Engineer: The target is myo-inositol-1(or 4)-monophosphatase from Lactobacillales: MQLEKRAEIIKDWIYTAANHLKENMASQMTVEEKSNRKDLVTNLDKETEMFFREQIEHHFPGEGILGEEHMGETITSLDGPVWIIDPIDGTANFVLQHNHFAIMIAYFEDGVGQIGFVYDVMADTMLEAIKDNGVKINGQSYTLPFRDKPISDGLIAINSSLLLDNTYHMQEMVQEAMGLRLYGSAGLELISVVKGETLGYTSPHLQPWDIAAGSVAINELGLCLTQMSGEPIDFMNPNPVFVGYPSVYKRFRKQYETYKTMN

The starting nanobody, numbered sequentially, is: EVQLVESGGGVVQPGGSLRLSCAASGSDFSSLTLYWYRQAAGIERELIATIGSIGLTYYVDSVKGRFTISRDNSENTMYLQMNSLRAEDTGLYYCAARAFRRGGSPLYWGQGTLVTVSS

Modelled complex:
């Protein structure tokens, strides 16, 4: 099946799930704690992941699925066709605010991202990327608002734990920037970078399903995304991540290289 | 374990309507994802509609707008309202169910109910 036909099918699933979430999140939500009180899952997360898995199995039988809730057979590699899904990114926001959460679906072939969707549900912002076919926002072709800017000319997003502990002296990065933003959802952080609303984002621990969908758009637009070490993202394991416009990415890398040995 | 029993099949003219039922027992119905499949002669079973535990529905293109899947958790019953029936809708209709769990779960199947659309 052509990638464009896959993308139209995926988009239909996302809008279907999103409308259902909007209709039911205020009245039908039940909440569970996973590993601790800050690590939440809801009945709507579970229903949404089941829905995406059933649609993938129906339309694309035998293709691999890597998802946040681990509802199917565990895959051991990214060889061949693999889906990476996060039914609701920003679950704390979803539970506590009924807002500021995203649906994320990626399609990979042999470890390479082919299609990525990040949908900011309540803002109705659909970020779509197809490898070698560009990026769209709400169906309209999208190009970056500028090629690059230095950190002093814009906003950055830095995970709160890095700032609270001043890991790699990241507080200095905030002082150099025009300011800090914290959206509470990796999907929303990645949309913000793509739109040029922030110049970069960093987190010490992102799961594959937090990164995969947005990574396709980041790559298509020529933005930078690696582990903090500069190594490529490992889409089978958690990663410490730098993402951003070239100058801010390089500034993140310089900070990391300067301070990584100063425990 | 889940046991499923379909009913409501029959003979109907093109353009007519039928309502299928699927009664479930043996598990917590409210937590199940539920499905309707159909099988025409000489063809593999095909999914036609799904309904999630909270009511998230999906329809394949060939039935979208004509069929409505629903569930009544107080009666442990799923329904398929079929309107504007066509000859191509003829076949055995199966209900199926799946529980949410890590590592996946098998589909549990009913026995099927026959729908014949003919003049």
């Amino acid at each position: 099946m052509q990638l464009e036909k896959r993308a139209e099918i995926i988009k239909d699933w996302i809008y279907t799930a999103a409308n259902h979430l909007k209709e039911n999140m205020a009245s039908q939500m039940t909440v569970e704690e996973k590993s601790n009180r800050k690590d939440l899952v809801t009945n709507l997360d579970k229903e949404t992941e089941m829905f995406f898995r059933e649609q993938i199995e129906h339309h694309f039988p035998g293709e691999g699925i890597l998802g946040e809730e681990h509802m199917g057979e565990t895959i051991t590699s990214l060889d061949g066709p693999v889906w990476i899904i996060d039914p609701i990114d920003g679950t704390a926001n979803f539970v506590l605010q009924h807002n500021h959460f995203a649906i994320m679906i990626a399609y990979f072939e042999d470890g390479v991202g082919q299609i990525g969707f990040v949908y900011d549900v309540m803002a109705d912002t659909m970020l779509e990327a197809i490898k070698d076919n560009g990026v769209k926002i709400n169906g309209q072709s999208y190009t970056l608002p500028f090629r690059d800017k230095p950190i002093s000319d814009g906003l950055i997003a830095i995970n709160s734990s890095l700032l609270l502990d001043n890991t790699y002296h990241m507080q200095e990065m905030v002082q150099e920037a025009m300011g800090l933003r914290l959206y509470g959802s990796a999907g929303l952080e990645l949309i913000s970078v793509v739109k040029g609303e922030t110049l970069g984002y960093t987190s010490p621990h992102l799961q594959p399903w937090d990164i995969a969908a947005g990574s396709v758009a980041i790559n298509e637009l020529g933005l930078c995304l690696t582990q903090m070490s500069g190594e490529p993202i490992d889409f089978m394991n958690p990663n410490p991540v730098f993402v951003g416009y070239p100058s801010v990415y390089k500034r993140f890398r310089k900070q990391y290289e300067t301070y990584k040995t100063m425990n | 374990e889940v046991q499923l029993v379909e009913s409501g099949g029959g003979v109907v003219q093109p353009g007519g309507s039928l309502r299928l039922s699927c009664a479930a027992s043996g598990s917590d119905f409210s937590s199940l994802t539920l499905y309707w499949y159909r099988q025409a002669a000489g063809i593999e079973r095909e999914l036609i509609a799904t309904i999630g535990s909270i009511g998230l529905t999906y329809y394949v293109d060939s039935v979208k707008g004509r069929f409505t899947i629903s569930r009544d958790n107080s009666e442990n019953t799923m329904y398929l309202q079929m309107n504007s029936l066509r000859a191509e809708d003829t076949g055995l209709y199966y209900c199926a169910a799946r529980a949410f769990r890590r590592g996946g779960s098998p589909l549990y199947w009913g026995q099927g109910t026959l729908v014949t659309v003919s003049s």

Analyst: All structures and binding effects here are computed estimates that await experimental confirmation.

Engineer: The first round changes the binder's T to Y at position 33 and G to H at position 55. What happens?

Analyst: The pair ranks far worse. In the parent, T33 grazes target M50, and the G55 backbone hydrogen-bonds to target E47. The variant has no reliable pose, so crowding by the larger rings is only an inference.

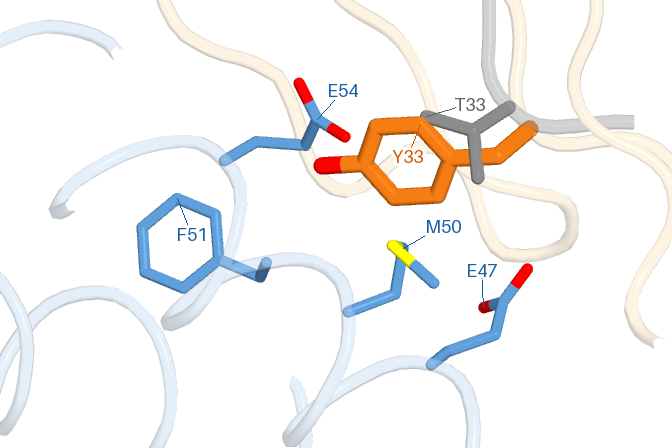
T to Y at position 33 near target E47, M50 and E54, with the old side chain gray, the new orange and target residues blue. Only one of the repeated predictions is pictured each time, with dashes for its possible hydrogen bonds; the text follows the consensus of the predictions, so the two can differ.

Engineer: What about G to T at position 55 with R to H at position 98?

Analyst: This is predicted to weaken binding greatly. Binder R98 lies against target M50 and forms a salt bridge with E57, which the shorter, mostly neutral histidine would struggle to keep. But G55 changes too, and the new contacts are uncertain.

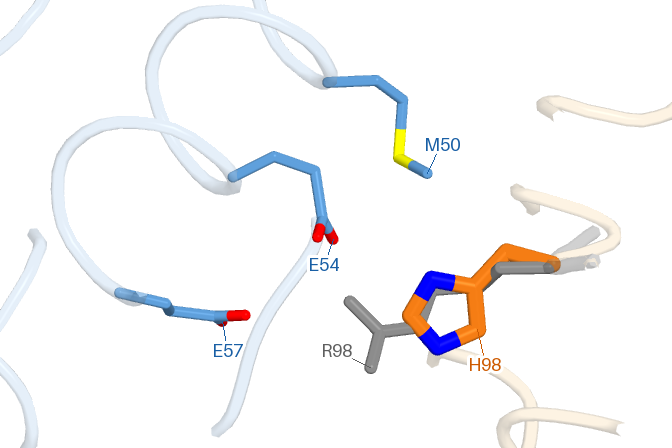
R to H at position 98, overlaid on the parent's pose, with target M50, E54 and E57.

Engineer: And S to T at position 53 with G to P at position 104?

Analyst: That ranks better and becomes the parent. T53 keeps the backbone hydrogen bond to target E47. Where G104 only brushed target M71, P104 rests against E73, and binder G103 gains a backbone hydrogen bond with target H70. Binder F100 trades target M50 for E47, while binder R102 approaches the target's like-charged K46. Proline may steady CDR3, though neither replacement is tested alone.

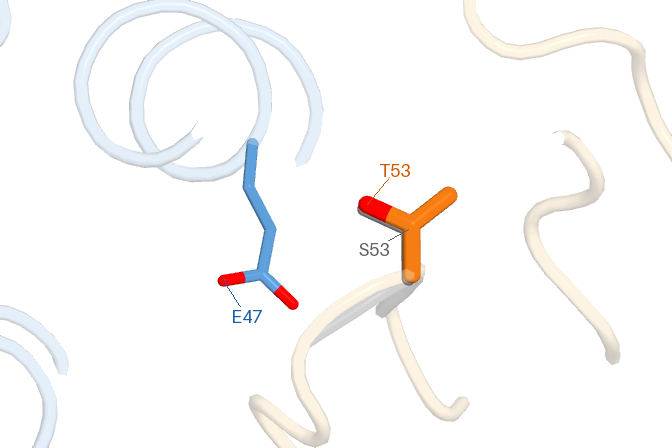
S to T at position 53 beside target E47.

Engineer: How do T to R at position 53 and L to N at position 56 fare?

Analyst: They underperform badly in silico, with no dependable pose. The parent's L56 contacts target T16, H20, E47 and F51. Polar asparagine may suit that patch poorly, and arginine may disturb the backbone bond from position 53 to target E47.

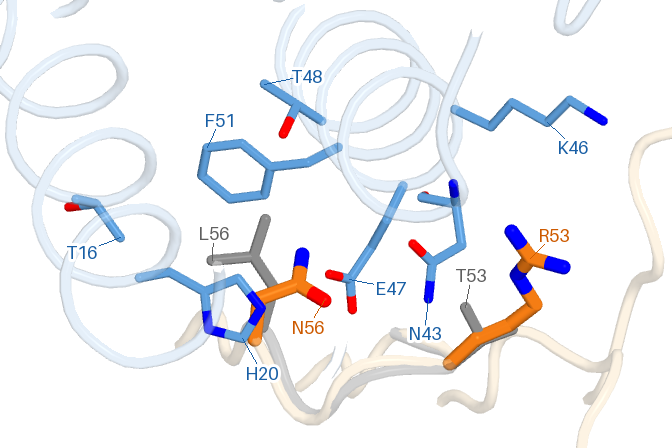
T to R at position 53 and L to N at position 56, overlaid on the parent's pose, with target H20, E47 and F51.

Engineer: What does D to T at position 28 do?

Analyst: It ranks about the same, so the parent stays. Neither residue at this CDR1 position keeps steady contact with the target. Binder Y58 picks up target W13, without evident benefit.

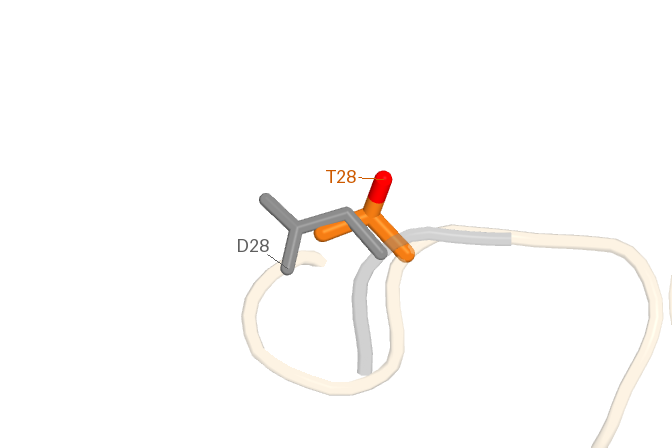
D to T at position 28, with no target residue near enough to draw.

Engineer: And I to V at position 54?

Analyst: Valine is predicted to strengthen binding and is carried forward. One carbon smaller, it still sits against target Q28, N43, L44 and E47 and keeps the backbone bond to E47. Binder R98 loses its packing against target M50. These contacts don't explain the gain.

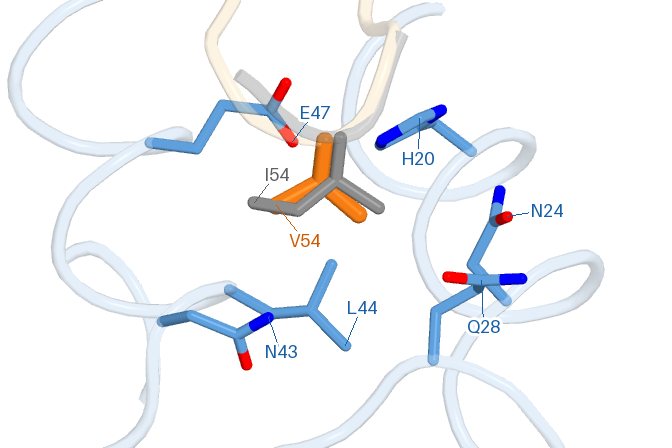
I to V at position 54 among target Q28, N43, L44 and E47.

Engineer: This round has T to K at position 57 and F to N at position 100. How does it rank?

Analyst: Far better, making it the new parent. Position 57 only skims target T16, before and after. F100 leaned on target M71, whereas N100 lightly touches K46, E47, M50 and M71. A smaller, neutral polar group may suit this partly charged surface, but the lysine could also contribute.

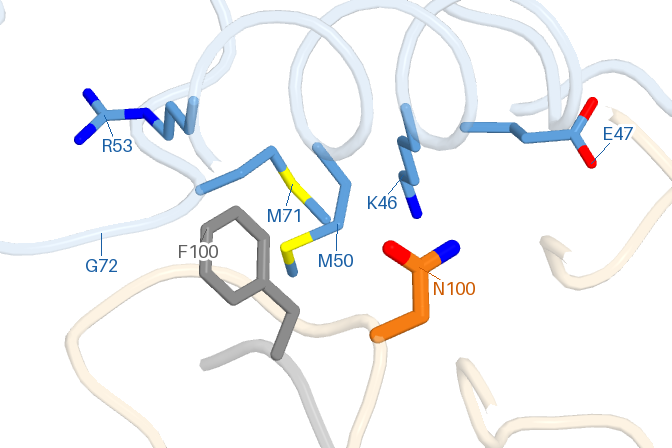
F to N at position 100 near target K46, E47, M50 and M71.

Engineer: What about G to R at position 52 and Y to R at position 58?

Analyst: The calculation strongly disfavors them and settles on no clear pose. Binder G52 lies just beside target E47, perhaps with little room for arginine. Replacing Y58 also removes an aromatic ring that rests on target F51 and Q55.

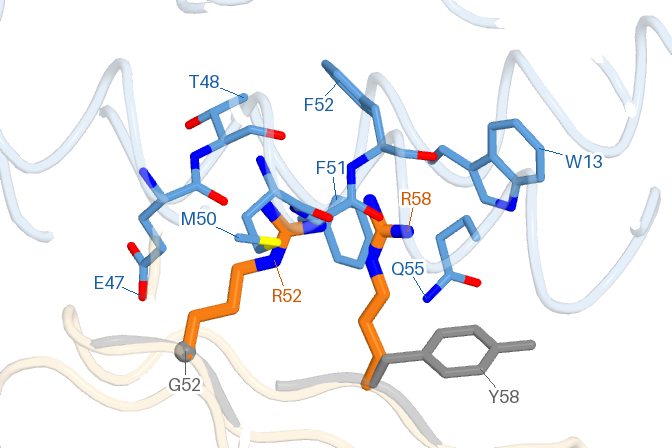
G to R at position 52 and Y to R at position 58, overlaid on the parent's pose, with target E47, F51 and Q55.

Engineer: And G to Q at position 55 with G to N at position 103?

Analyst: That is expected to be a much weaker binder. Both glycines make backbone hydrogen bonds, G55 to target E47 and G103 to target H70. Side chains might distort either loop, but the variant cannot be placed reliably.

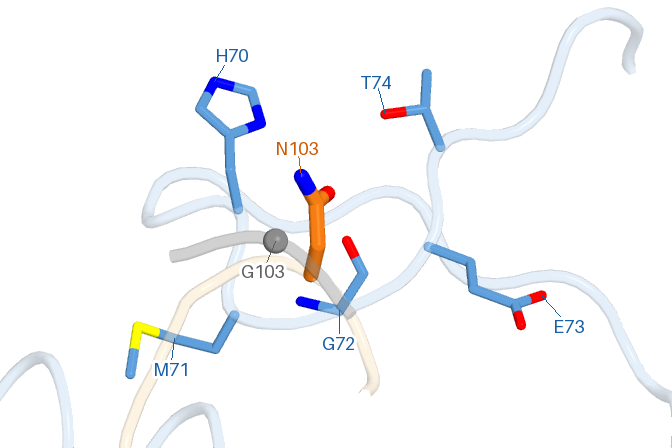
G to N at position 103, overlaid on the parent's pose, with target H70 through T74.

Engineer: What comes of V to S at position 54 and G to M at position 55?

Analyst: They rank far worse, leaving the pose uncertain. The parent's V54 nestles against target N24, Q28, N43, L44 and E47. Serine offers less nonpolar surface, and methionine may disrupt the turn that bonds to target E47.

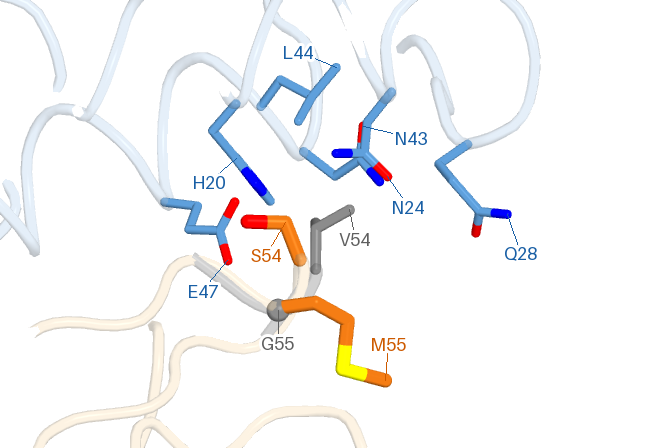
V to S at position 54 and G to M at position 55, overlaid on the parent's pose, with target N24, L44 and E47.

Engineer: How about T to R at position 53 and P to R at position 104?

Analyst: Binding is predicted to weaken sharply, and no trustworthy pose emerges. The long arginines may upset T53's backbone bond to target E47, P104's packing against target E73, or both.

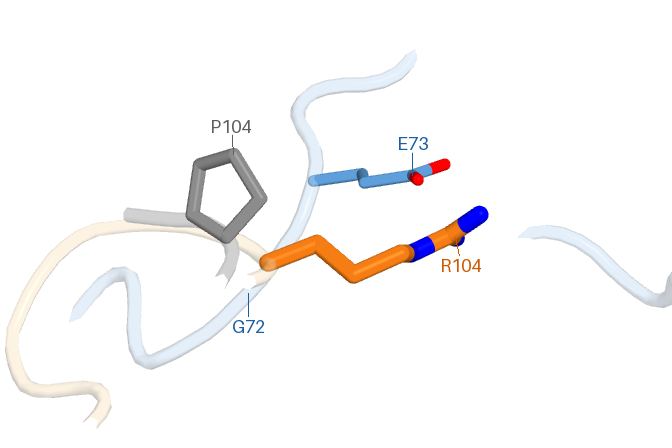
P to R at position 104, overlaid on the parent's pose, with target G72 and E73.

Engineer: And G to K at position 55 with N to E at position 100?

Analyst: This underperforms heavily in silico. K55 loses glycine's backbone bond to target E47, merely brushing it and H20, and binder L56 loses target T16. E100 presses closer than asparagine to target E47 and M50, bringing two negative charges together. Both the lost bond and the repulsion plausibly hurt.

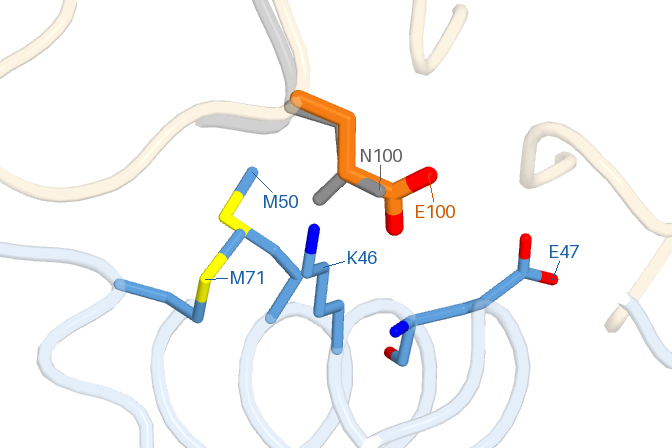
N to E at position 100 near target K46, E47, M50 and M71.

Engineer: What about G to A at position 52 and N to V at position 100?

Analyst: The pair is strongly disfavored by the calculation. Both original residues touch the target only lightly, around E47, and the variant has no reliable placement. Even a methyl group may crowd position 52, or valine may suit position 100 poorly.

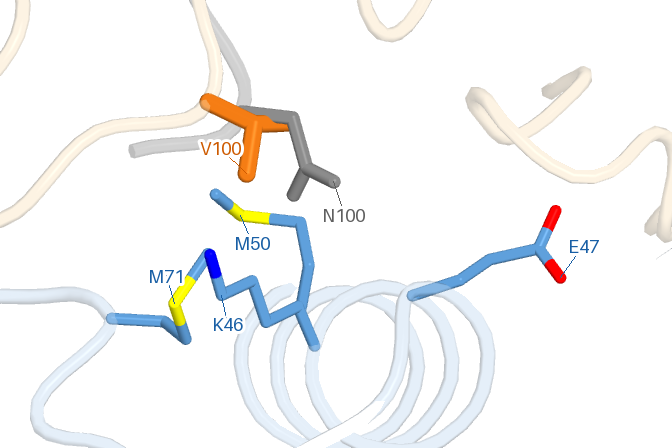
N to V at position 100, overlaid on the parent's pose, with target K46, E47, M50 and M71.

Engineer: What does A to V at position 99 do?

Analyst: Predicted binding is essentially unchanged, and the parent stays. Either residue just grazes target M50. Binder N100 gains packing against that methionine, to no clear effect.

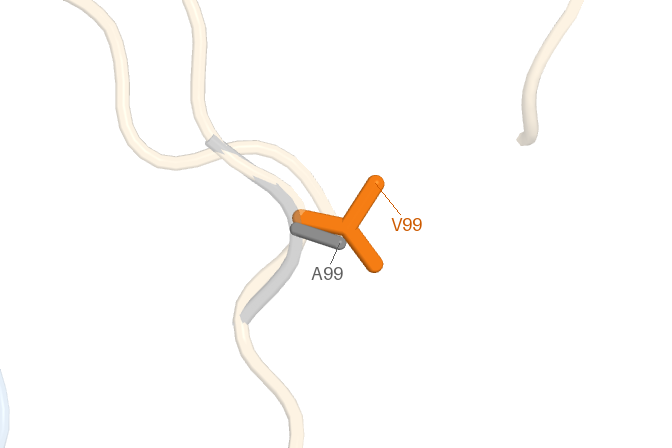
A to V at position 99, with no target residue near enough to draw.

Engineer: And T to S at position 33 with R to E at position 102?

Analyst: This outperforms the parent in silico and is kept. Position 33 still brushes target M50 and E54. R102 lay against target H70 but near the positive K34, while E102 only skims target E69, H70 and M71. Binder P104 gains target G72, though binder R98 loses its salt bridge to target E57. Relief of charge repulsion may help, but the two replacements aren't separated.

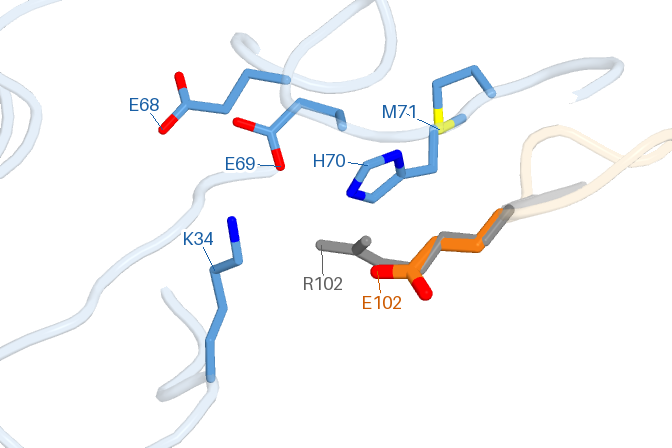
R to E at position 102 near target K34, E69, H70 and M71.

Engineer: Which design is best overall?

Analyst: That one, which ranks far better than the start and has a confidently predicted interface. It carries S33, T53, V54, K57, N100, E102 and P104: EVQLVESGGGVVQPGGSLRLSCAASGSDFSSLSLYWYRQAAGIERELIATIGTVGLKYYVDSVKGRFTISRDNSENTMYLQMNSLRAEDTGLYYCAARANREGPSPLYWGQGTLVTVSS

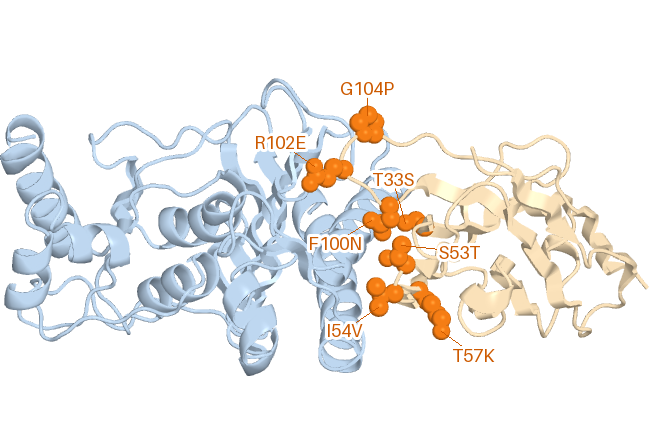
The final complex, with the target pale blue, the binder pale orange and side chains that differ from the start as orange spheres.

Engineer: What does this target want from a binder?

Analyst: The predictions favor a CDR2 backbone that hydrogen-bonds to target E47 from positions 53 through 56, with a small residue at 53, compact nonpolar valine at 54, glycine at 55 and leucine at 56 against target H20 and F51. Aromatic Y58 covers target F51 and Q55, Y35 hydrogen-bonds to target E54, and the framework's nonpolar L47 and V60 meet target H58.

In CDR3, they favor R98's long side chain against target M50, neutral polar N100, glutamate over arginine at 102, G103 bonded to target H70, and P104 against target G72 and E73.

They disfavor replacing binder G52 or G55, arginine at 53, and probably a negative charge at 100 beside target E47. Those warnings all come from paired replacements, and the most consistent concerns G55, where every variant ranks far worse.